Interviewer: The target is a DUF5655 domain-containing protein from Sphingobacteriaceae: MKDRVIKNDWRTFDMPELCEVAKMNRALSKEEYQLLVCGFKPRDMDDRWFLYVQNDWVFLHRSWTGHCIFKLKLEVSSDNVILTDIHINRDSDQYRSVNLEADKDEVNSILTSLLGLIRSSFC

The starting nanobody, numbered sequentially along its chain, is: EVKLVESGGGLVQPGGSLRLSCAASGSGVDFILMGWYRQTPGKQRDLVADIFKNGITGYGDSVKGRFTISRDNTKNTVYLQMNSLKPEDTAVYYCYGVDGDDDPYWGQGTQVTVSS

Modelled complex:
Amino acid sequence: MKDRVIKNDWRTFDMPELCEVAKMNRALSKEEYQLLVCGFKPRDMDDRWFLYVQNDWVFLHRSWTGHCIFKLKLEVSSDNVILTDIHINRDSDQYRSVNLEADKDEVNSILTSLLGLIRSSFC
Amino acid sequence: EVKLVESGGGLVQPGGSLRLSCAASGSGVDFILMGWYRQTPGKQRDLVADIFKNGITGYGDSVKGRFTISRDNTKNTVYLQMNSLKPEDTAVYYCYGVDGDDDPYWGQGTQVTVSS
């Protein structure tokens, strides 16, 4: 039985107080949700993201520094799974982007890529 | 163009000490995290130690208590004080730095040899 990834599987630091909160509203299929809660631990030095799910939040940490760059609120209902809110690190020492729409595009790209990797692992 | 330049490696007897330095030169990349990995032939690189700009440190289990990492943020330089050296510490020591986009940069490495 494959264990889900948890926070203490990697060196992590919490989202700083200096962050931006915005709406994301990305729908997930039930299959995508099941994959997402498995999490993702970097396989080698080329993987840039550590992902875990805890208490209805998705956390995205940079692999090298452990800084939390994004966290997203999950809302799960009988019919829907939606990532509703995004919290974005705005501490310029940890994350240099200041463009909200570019950050949303980046998160969507990261999630799509990681879901593909989790799906292909089967374990 | 950013370069990380290591210095301070060499040959030392067991129980001895060495101090490694790594200076960032070139265009003004600001490294949030700097540190050292080491590698012996045929082995994967192992974390030795690293240090954030704010002073938070990390150490590999095999060097805790013997090695001390420090940095001078004004010189963009990281230092590794290696005490109580053992033959098992023989390796190529690679300086690394991570910028604000989580991009790693590597030095060319410096040989440390602990032998009688």
């Amino acid at each position: 039985m494959k264990d889900r990834v948890i926070k203490n599987d990697w060196r992590t630091f919490d989202m700083p107080e200096l962050c931006e909160v915005a709406k994301m509203n990305r729908a997930l299929s039930k299959e995508e949700y099941q994959l997402l809660v498995c999490g993702f631990k970097p396989r080698d030095m080329d993987d840039r993201w550590f992902l875990y799910v805890q208490n209805d939040w998705v956390f995205l940490h940079r692999s090298w520094t452990g800084h939390c760059i994004f966290k997203l609120k999950l809302e799960v209902s009988s019919d829907n799974v939606i990532l509703t809110d995004i919290h974005i690190n705005r501490d310029s020492d940890q994350y240099r982007s200041v463009n909200l729409e570019a950050d949303k595009d980046e998160v969507n790209s990261i999630l799509t890529s990681l879901l593909g990797l989790i799906r292909s692992s089967f374990c | 163009e950013v370069k990380l330049v290591e210095s301070g490696g060499g040959l030392v007897q067991p129980g001895g000490s060495l101090r490694l330095s790594c200076a960032a030169s070139g265009s003004g990349v600001d490294f949030i995290l700097m540190g050292w990995y080491r590698q012996t032939p045929g082995k994967q690189r192992d974390l030795v130690a690293d240090i954030f700009k704010n002073g938070i440190t990390g150490y590999g289990d095999s060097v805790k208590g013997r090695f001390t990492i420090s940095r001078d943020n004004t010189k963009n330089t990281v230092y590794l004080q290696m005490n109580s050296l053992k033959p098992e510490d023989t390796a190529v020591y690679y300086c690394y730095g991570v910028d604000g986009d989580d991009d790693p940069y590597w030095g060319q490495g410096t040989q440390v040899t602990v032998s009688s």

Designer: Structures and outcomes here are all computed predictions, with nothing measured in a lab.

Interviewer: In the first round, is binding worse or better with V98S and D103Y in the nanobody's CDR3?

Designer: Worse, by prediction. Val98 rests on target Trp64 and Asp103 forms a salt bridge with target Arg48. Ser98 only grazes target Thr65, and Tyr103 finds no lasting partner. Either loss could matter.

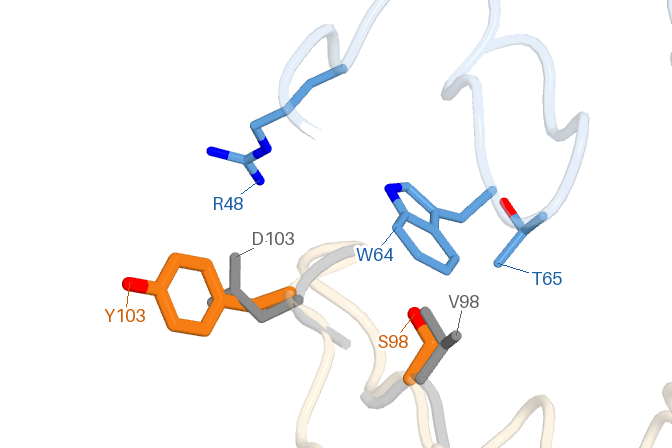
V98S and D103Y, with old side chains gray, new ones orange, and target Arg48, Trp64 and Thr65 blue. Throughout, dashed lines are the polar contacts of just the one model drawn; the text counts only contacts that most of the models share.

Interviewer: Does D101W, also in CDR3, leave binding intact?

Designer: Yes, predicted binding is essentially untouched. Tryptophan still lies against target Arg96 but drops a backbone hydrogen bond to target Arg48. New salt bridges elsewhere may compensate. The parent sequence stays.

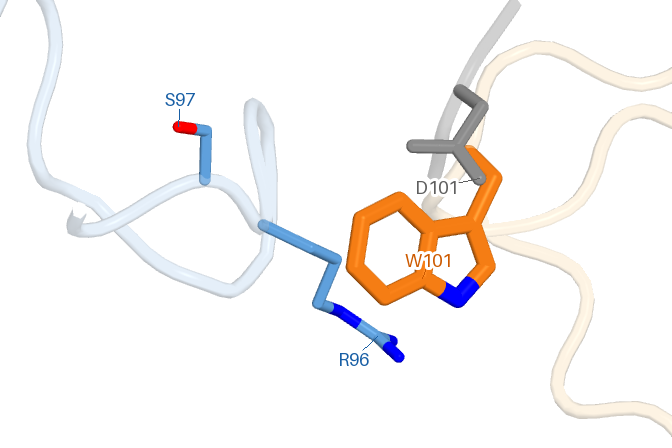
D101W beside target Arg96 and Ser97.

Interviewer: Does I32K in CDR1, with D101Y, reduce binding?

Designer: Yes, it reduces modelled binding. Position 32 trades packing on target Asp93 for a hydrogen bond to the backbone of target Gln94. Tyr101 behaves much like the tolerated tryptophan, so I suspect the lysine, though it isn't tested alone.

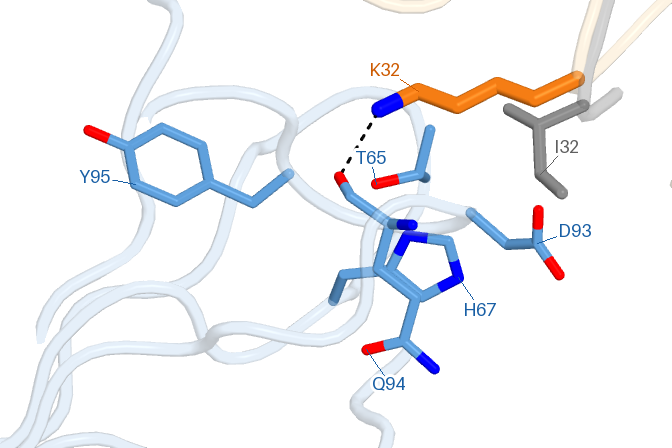
I32K near target Asp93 and Gln94.

Interviewer: Do G100Y and D102L in CDR3 favour binding or disfavour it?

Designer: They are predicted to disfavour it strongly. Tyr100 gains contact with target Asp93 and Arg96, but leucine cannot reproduce Asp102's hydrogen bonds to target Trp64 and Thr65. Losing that polar anchor is a plausible cause.

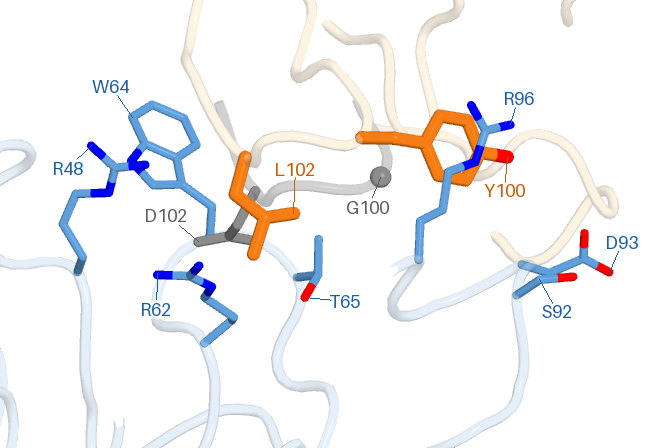
G100Y and D102L among target Arg62, Trp64, Thr65 and Arg96.

Interviewer: Is binding worse or better with I32V plus D50E in CDR2?

Designer: Worse, as computed. The smaller Val32 hardly reaches target Asp93. Glu50 keeps the salt bridge to target Arg11, while binder Asp102 loses a hydrogen bond to target Thr65. Even conservative substitutions seem able to disturb the fit.

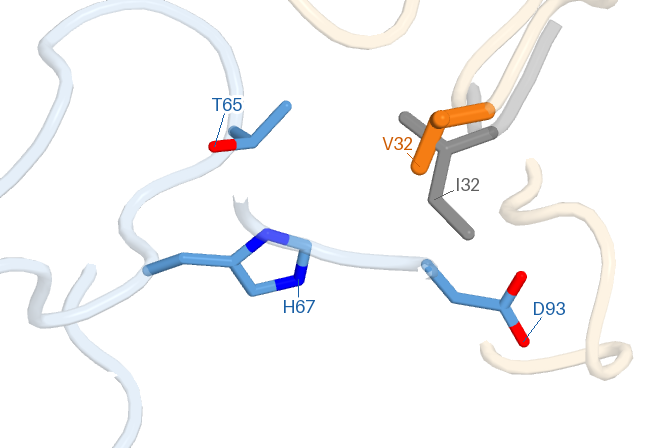
I32V near target His67 and Asp93.

Interviewer: Do G100Q and P104F in CDR3 leave binding intact?

Designer: No, they impair predicted binding. Gln100, like glycine, only skims the target loop around Asp93. Phe104 gives up proline's contact with target Trp64, and binder Asp102 also lets go of that ring, which may explain the decline.

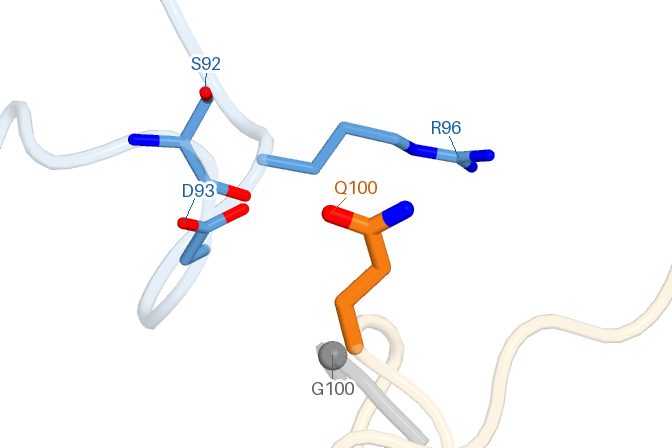
G100Q near target Ser92, Asp93 and Arg96.

Interviewer: Does G100T alone reduce binding?

Designer: No, it increases predicted binding and enters the parent sequence. Where glycine scarcely makes contact, threonine nestles against target Asp93 and Arg96 and hydrogen-bonds to the arginine. A small polar side chain apparently fills unused space.

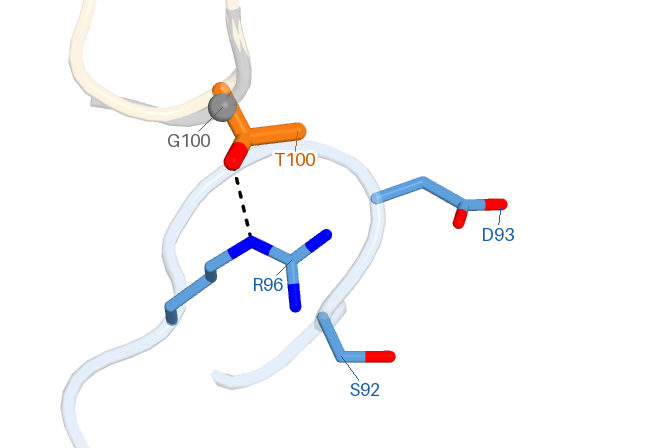
G100T near target Ser92, Asp93 and Arg96.

Interviewer: Do Y96F and P104I in CDR3 favour binding or disfavour it?

Designer: They favour it in the prediction, and both carry forward. Both positions keep touching target Trp64, and Ile104 also reaches target Arg48. Binder Thr100 gains a backbone hydrogen bond to target Arg62, and Asp102 a salt bridge to it, perhaps outweighing the hydrogen bonds lost nearby.

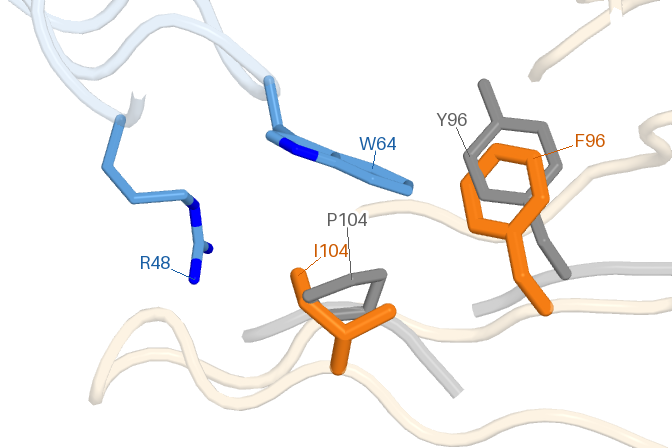
Y96F and P104I with target Arg48 and Trp64.

Interviewer: Is binding worse or better with F52Y in CDR2 and D102Y?

Designer: Worse, as modelled. Both tyrosines add hydrogen bonds, Tyr52 to target Arg11 and Thr65, Tyr102 to target Ser63 and Trp64. But Asp102's salt bridges to target Arg48 and Arg62 vanish, suggesting that charge pairing is worth more here.

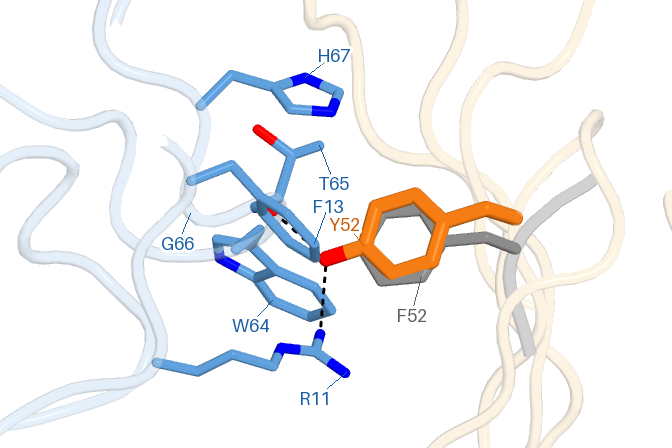
F52Y among target Arg11, Phe13, Thr65 and His67.

Interviewer: Does D102Y with I104D leave binding intact?

Designer: No, predicted binding suffers badly. Asp104 pairs with target Arg48 and still touches Trp64, while Tyr102 lies toward target His67 and Gln94 without either salt bridge. An acid at 104 apparently cannot replace Asp102 and the hydrophobic Ile104 together.

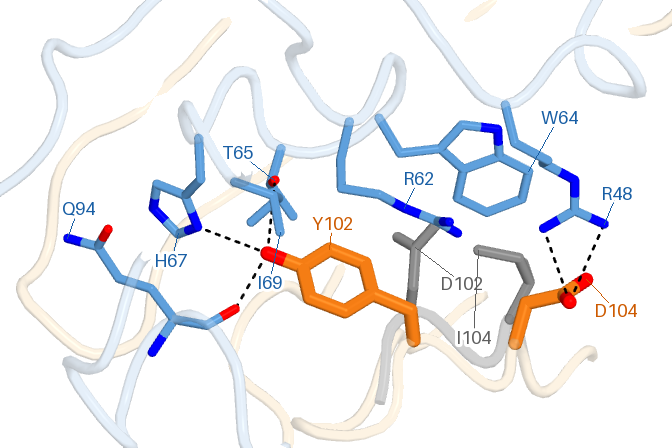
D102Y and I104D among target Arg48, Arg62, Trp64 and His67.

Interviewer: Do F52W and D101Q reduce binding?

Designer: Yes, computed binding falls sharply. The bulkier Trp52 exchanges contact with target Arg11 for His67. In this parent sequence Asp101 has a salt bridge to target Arg96, which neutral glutamine cannot keep. Their shares of the loss can't be separated.

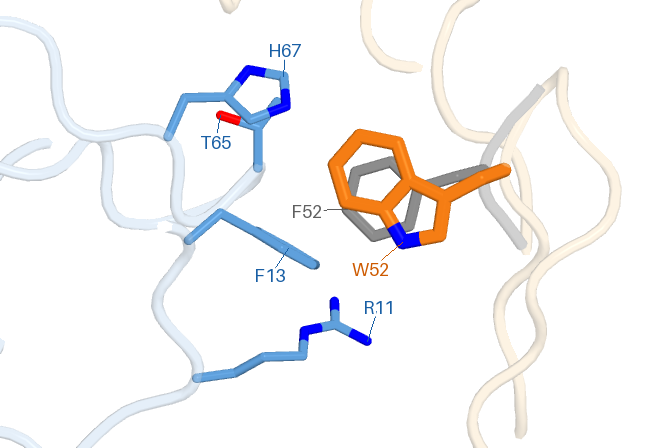
F52W among target Arg11, Phe13 and His67.

Interviewer: Do F96Y and T100V favour binding or disfavour it?

Designer: Neither, it seems from the prediction, so neither is kept. Either ring at 96 meets target Trp64. Valine loses threonine's hydrogen bonds but touches target Asp93 through Arg96, possibly an even exchange.

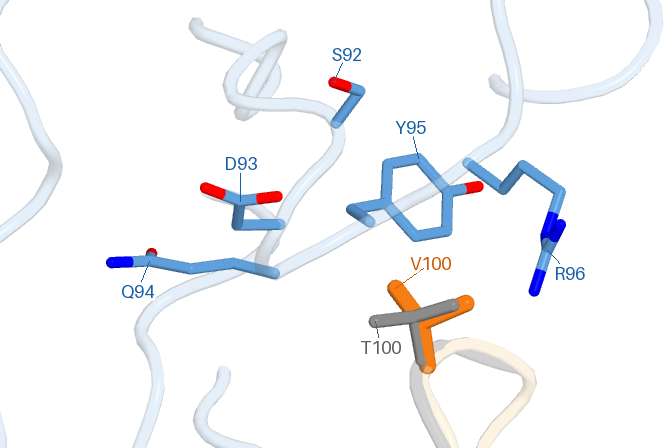
T100V beside target Asp93, Gln94, Tyr95 and Arg96.

Interviewer: Is binding worse or better with F52L and T100D?

Designer: Neither; modelled binding is about unchanged, and the parent sequence stands. Leu52 leaves target Arg11 but still covers Phe13 and Thr65. Asp100 adds a salt bridge to target Arg96, with no net gain for the pair.

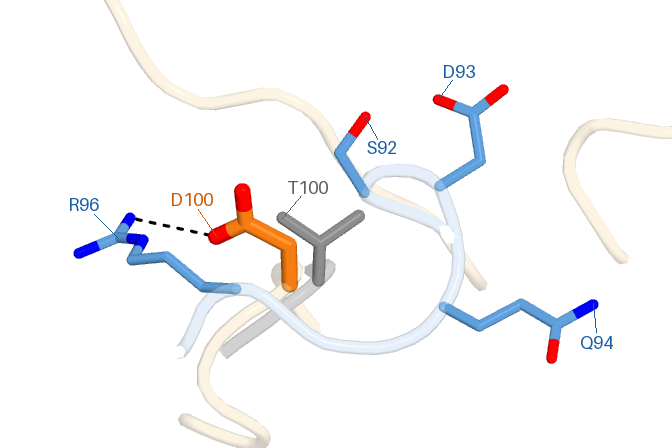
T100D near target Asp93 and Arg96.

Interviewer: Do G58R in CDR2 and F96V leave binding intact?

Designer: Yes, and they improve predicted binding, so both join the parent sequence. Arg58 lies against target Arg11, which glycine only brushes, and the smaller Val96 retains contact with target Trp64. Arginines can stack despite their like charges, which may help, but either substitution could be responsible.

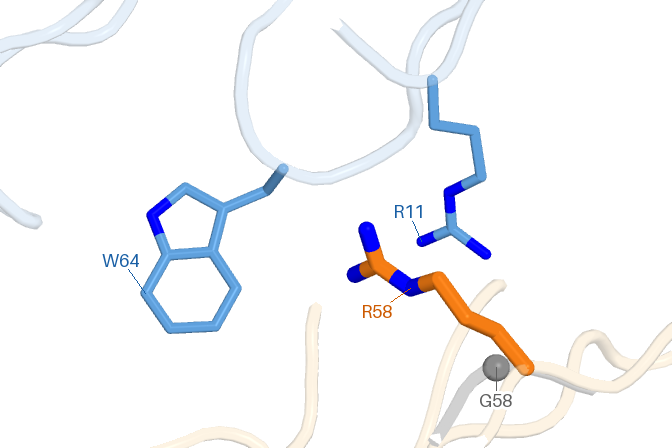
G58R with target Arg11 and Trp64.

Interviewer: Do D50F and I104M reduce binding?

Designer: Yes, the predicted drop is large. Phenylalanine removes the charge that pairs with target Arg11, and methionine replaces the isoleucine against target Arg48 and Trp64. No reliable arrangement of the complex emerges, so new contacts can't explain the result.

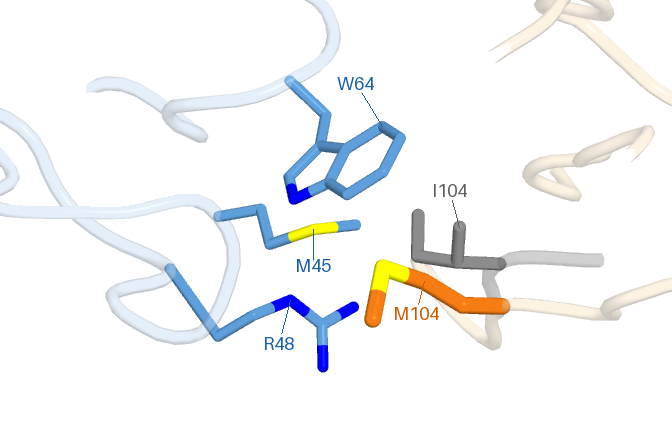
I104M with target Met45, Arg48 and Trp64.

Interviewer: Does T100Y favour binding or disfavour it?

Designer: Neither, as computed, and threonine stays. Thr100 now touches only target Arg96; tyrosine adds target Asp93 without benefit. The position seems to tolerate bulk, which points toward D102L in the earlier round with G100Y.

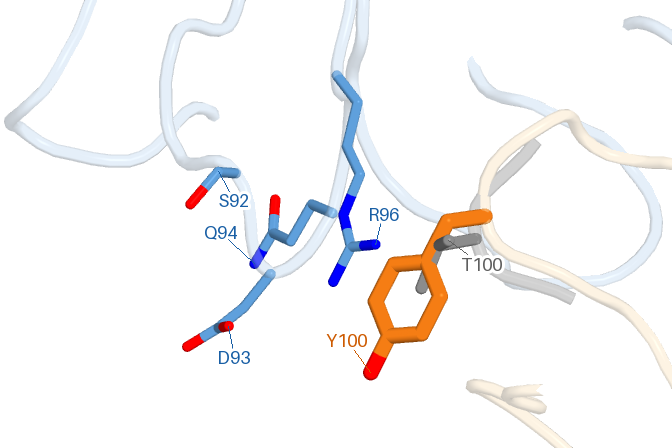
T100Y beside target Asp93 and Arg96.

Interviewer: Is binding worse or better with L33D in CDR1?

Designer: Worse, by prediction. Leucine sits against target Thr65, whereas aspartate forms a salt bridge with target Arg11. That arginine already pairs with binder Asp50, so a second acid may not repay the lost packing.

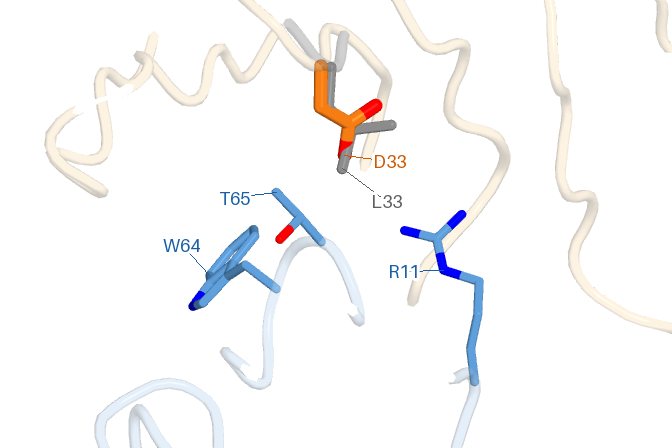
L33D near target Arg11 and Thr65.

Interviewer: Does F52L alone leave binding intact?

Designer: Yes, modelled binding hardly moves, and Phe52 stays. Leucine again loses target Arg11 while holding Phe13 and Thr65, suggesting that a hydrophobic side chain suffices without a ring.

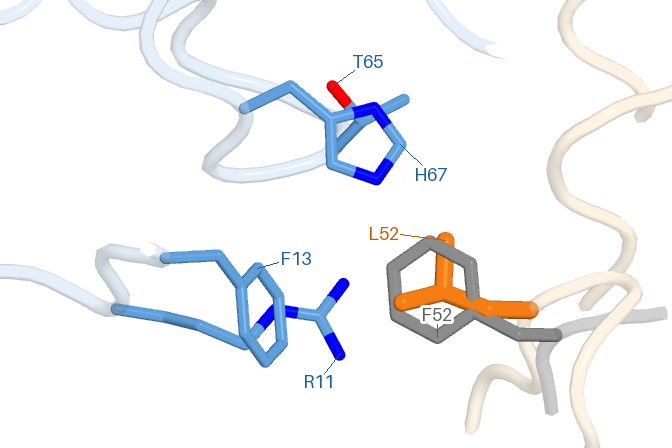
F52L among target Arg11, Phe13 and Thr65.

Interviewer: Do L33S and D101E reduce binding?

Designer: Yes, they are expected to reduce it. Ser33 loses target Thr65 and finds nothing stable instead. Glu101 keeps its charge and touches target Arg96, but the salt bridge goes, perhaps because the longer side chain fits differently.

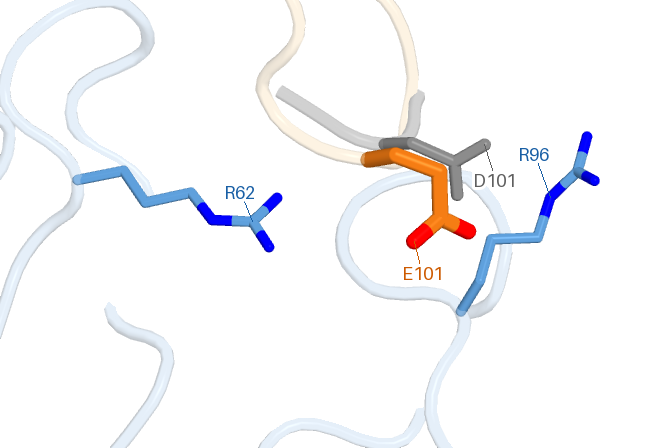
D101E with target Arg62 and Arg96.

Interviewer: Which design comes out best overall?

Designer: The one carrying G58R, Y96V, G100T and P104I. It is predicted to bind far better than the start, with a confidently modelled interface: EVKLVESGGGLVQPGGSLRLSCAASGSGVDFILMGWYRQTPGKQRDLVADIFKNGITRYGDSVKGRFTISRDNTKNTVYLQMNSLKPEDTAVYYCVGVDTDDDIYWGQGTQVTVSS

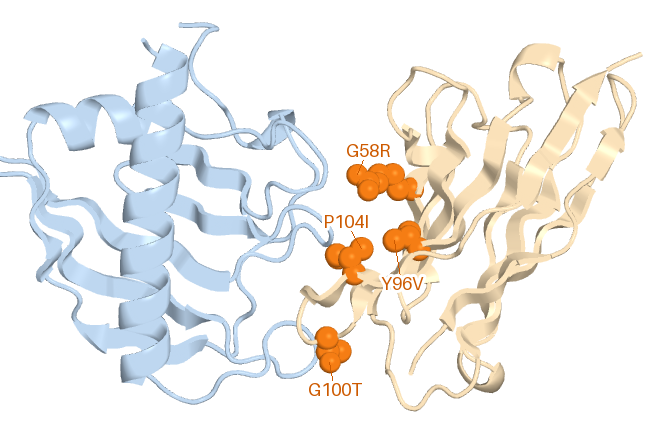
The final complex, target pale blue and binder pale orange, with side chains that differ from the start as orange spheres.

Interviewer: What does this target want from a binder?

Designer: The predictions favour hydrophobic cover combined with well-placed acids. Binder Tyr37, Val96, Val98, Ile104 and Trp106 surround target Trp64, with the framework also covering target Met45. Binder Leu33 meets target Thr65, Ile56 meets target Phe13, and phenylalanine or leucine at 52 spans both.

The target's arginines take aspartates: binder Asp50 for Arg11, Asp101 for Arg96, and Asp102 for Arg48 and Arg62. Every round replacing Asp50 or Asp102 lowers predicted binding, though always alongside another substitution, while 101 tolerates tryptophan in the starting design. At binder position 100, threonine beats glycine, and several other side chains appear to serve about equally. Arg58 is favoured together with Val96.

The predictions argue against small polar residues at 33, against giving up contact with target Trp64, and against trading established salt bridges for bulk or extra hydrogen bonds.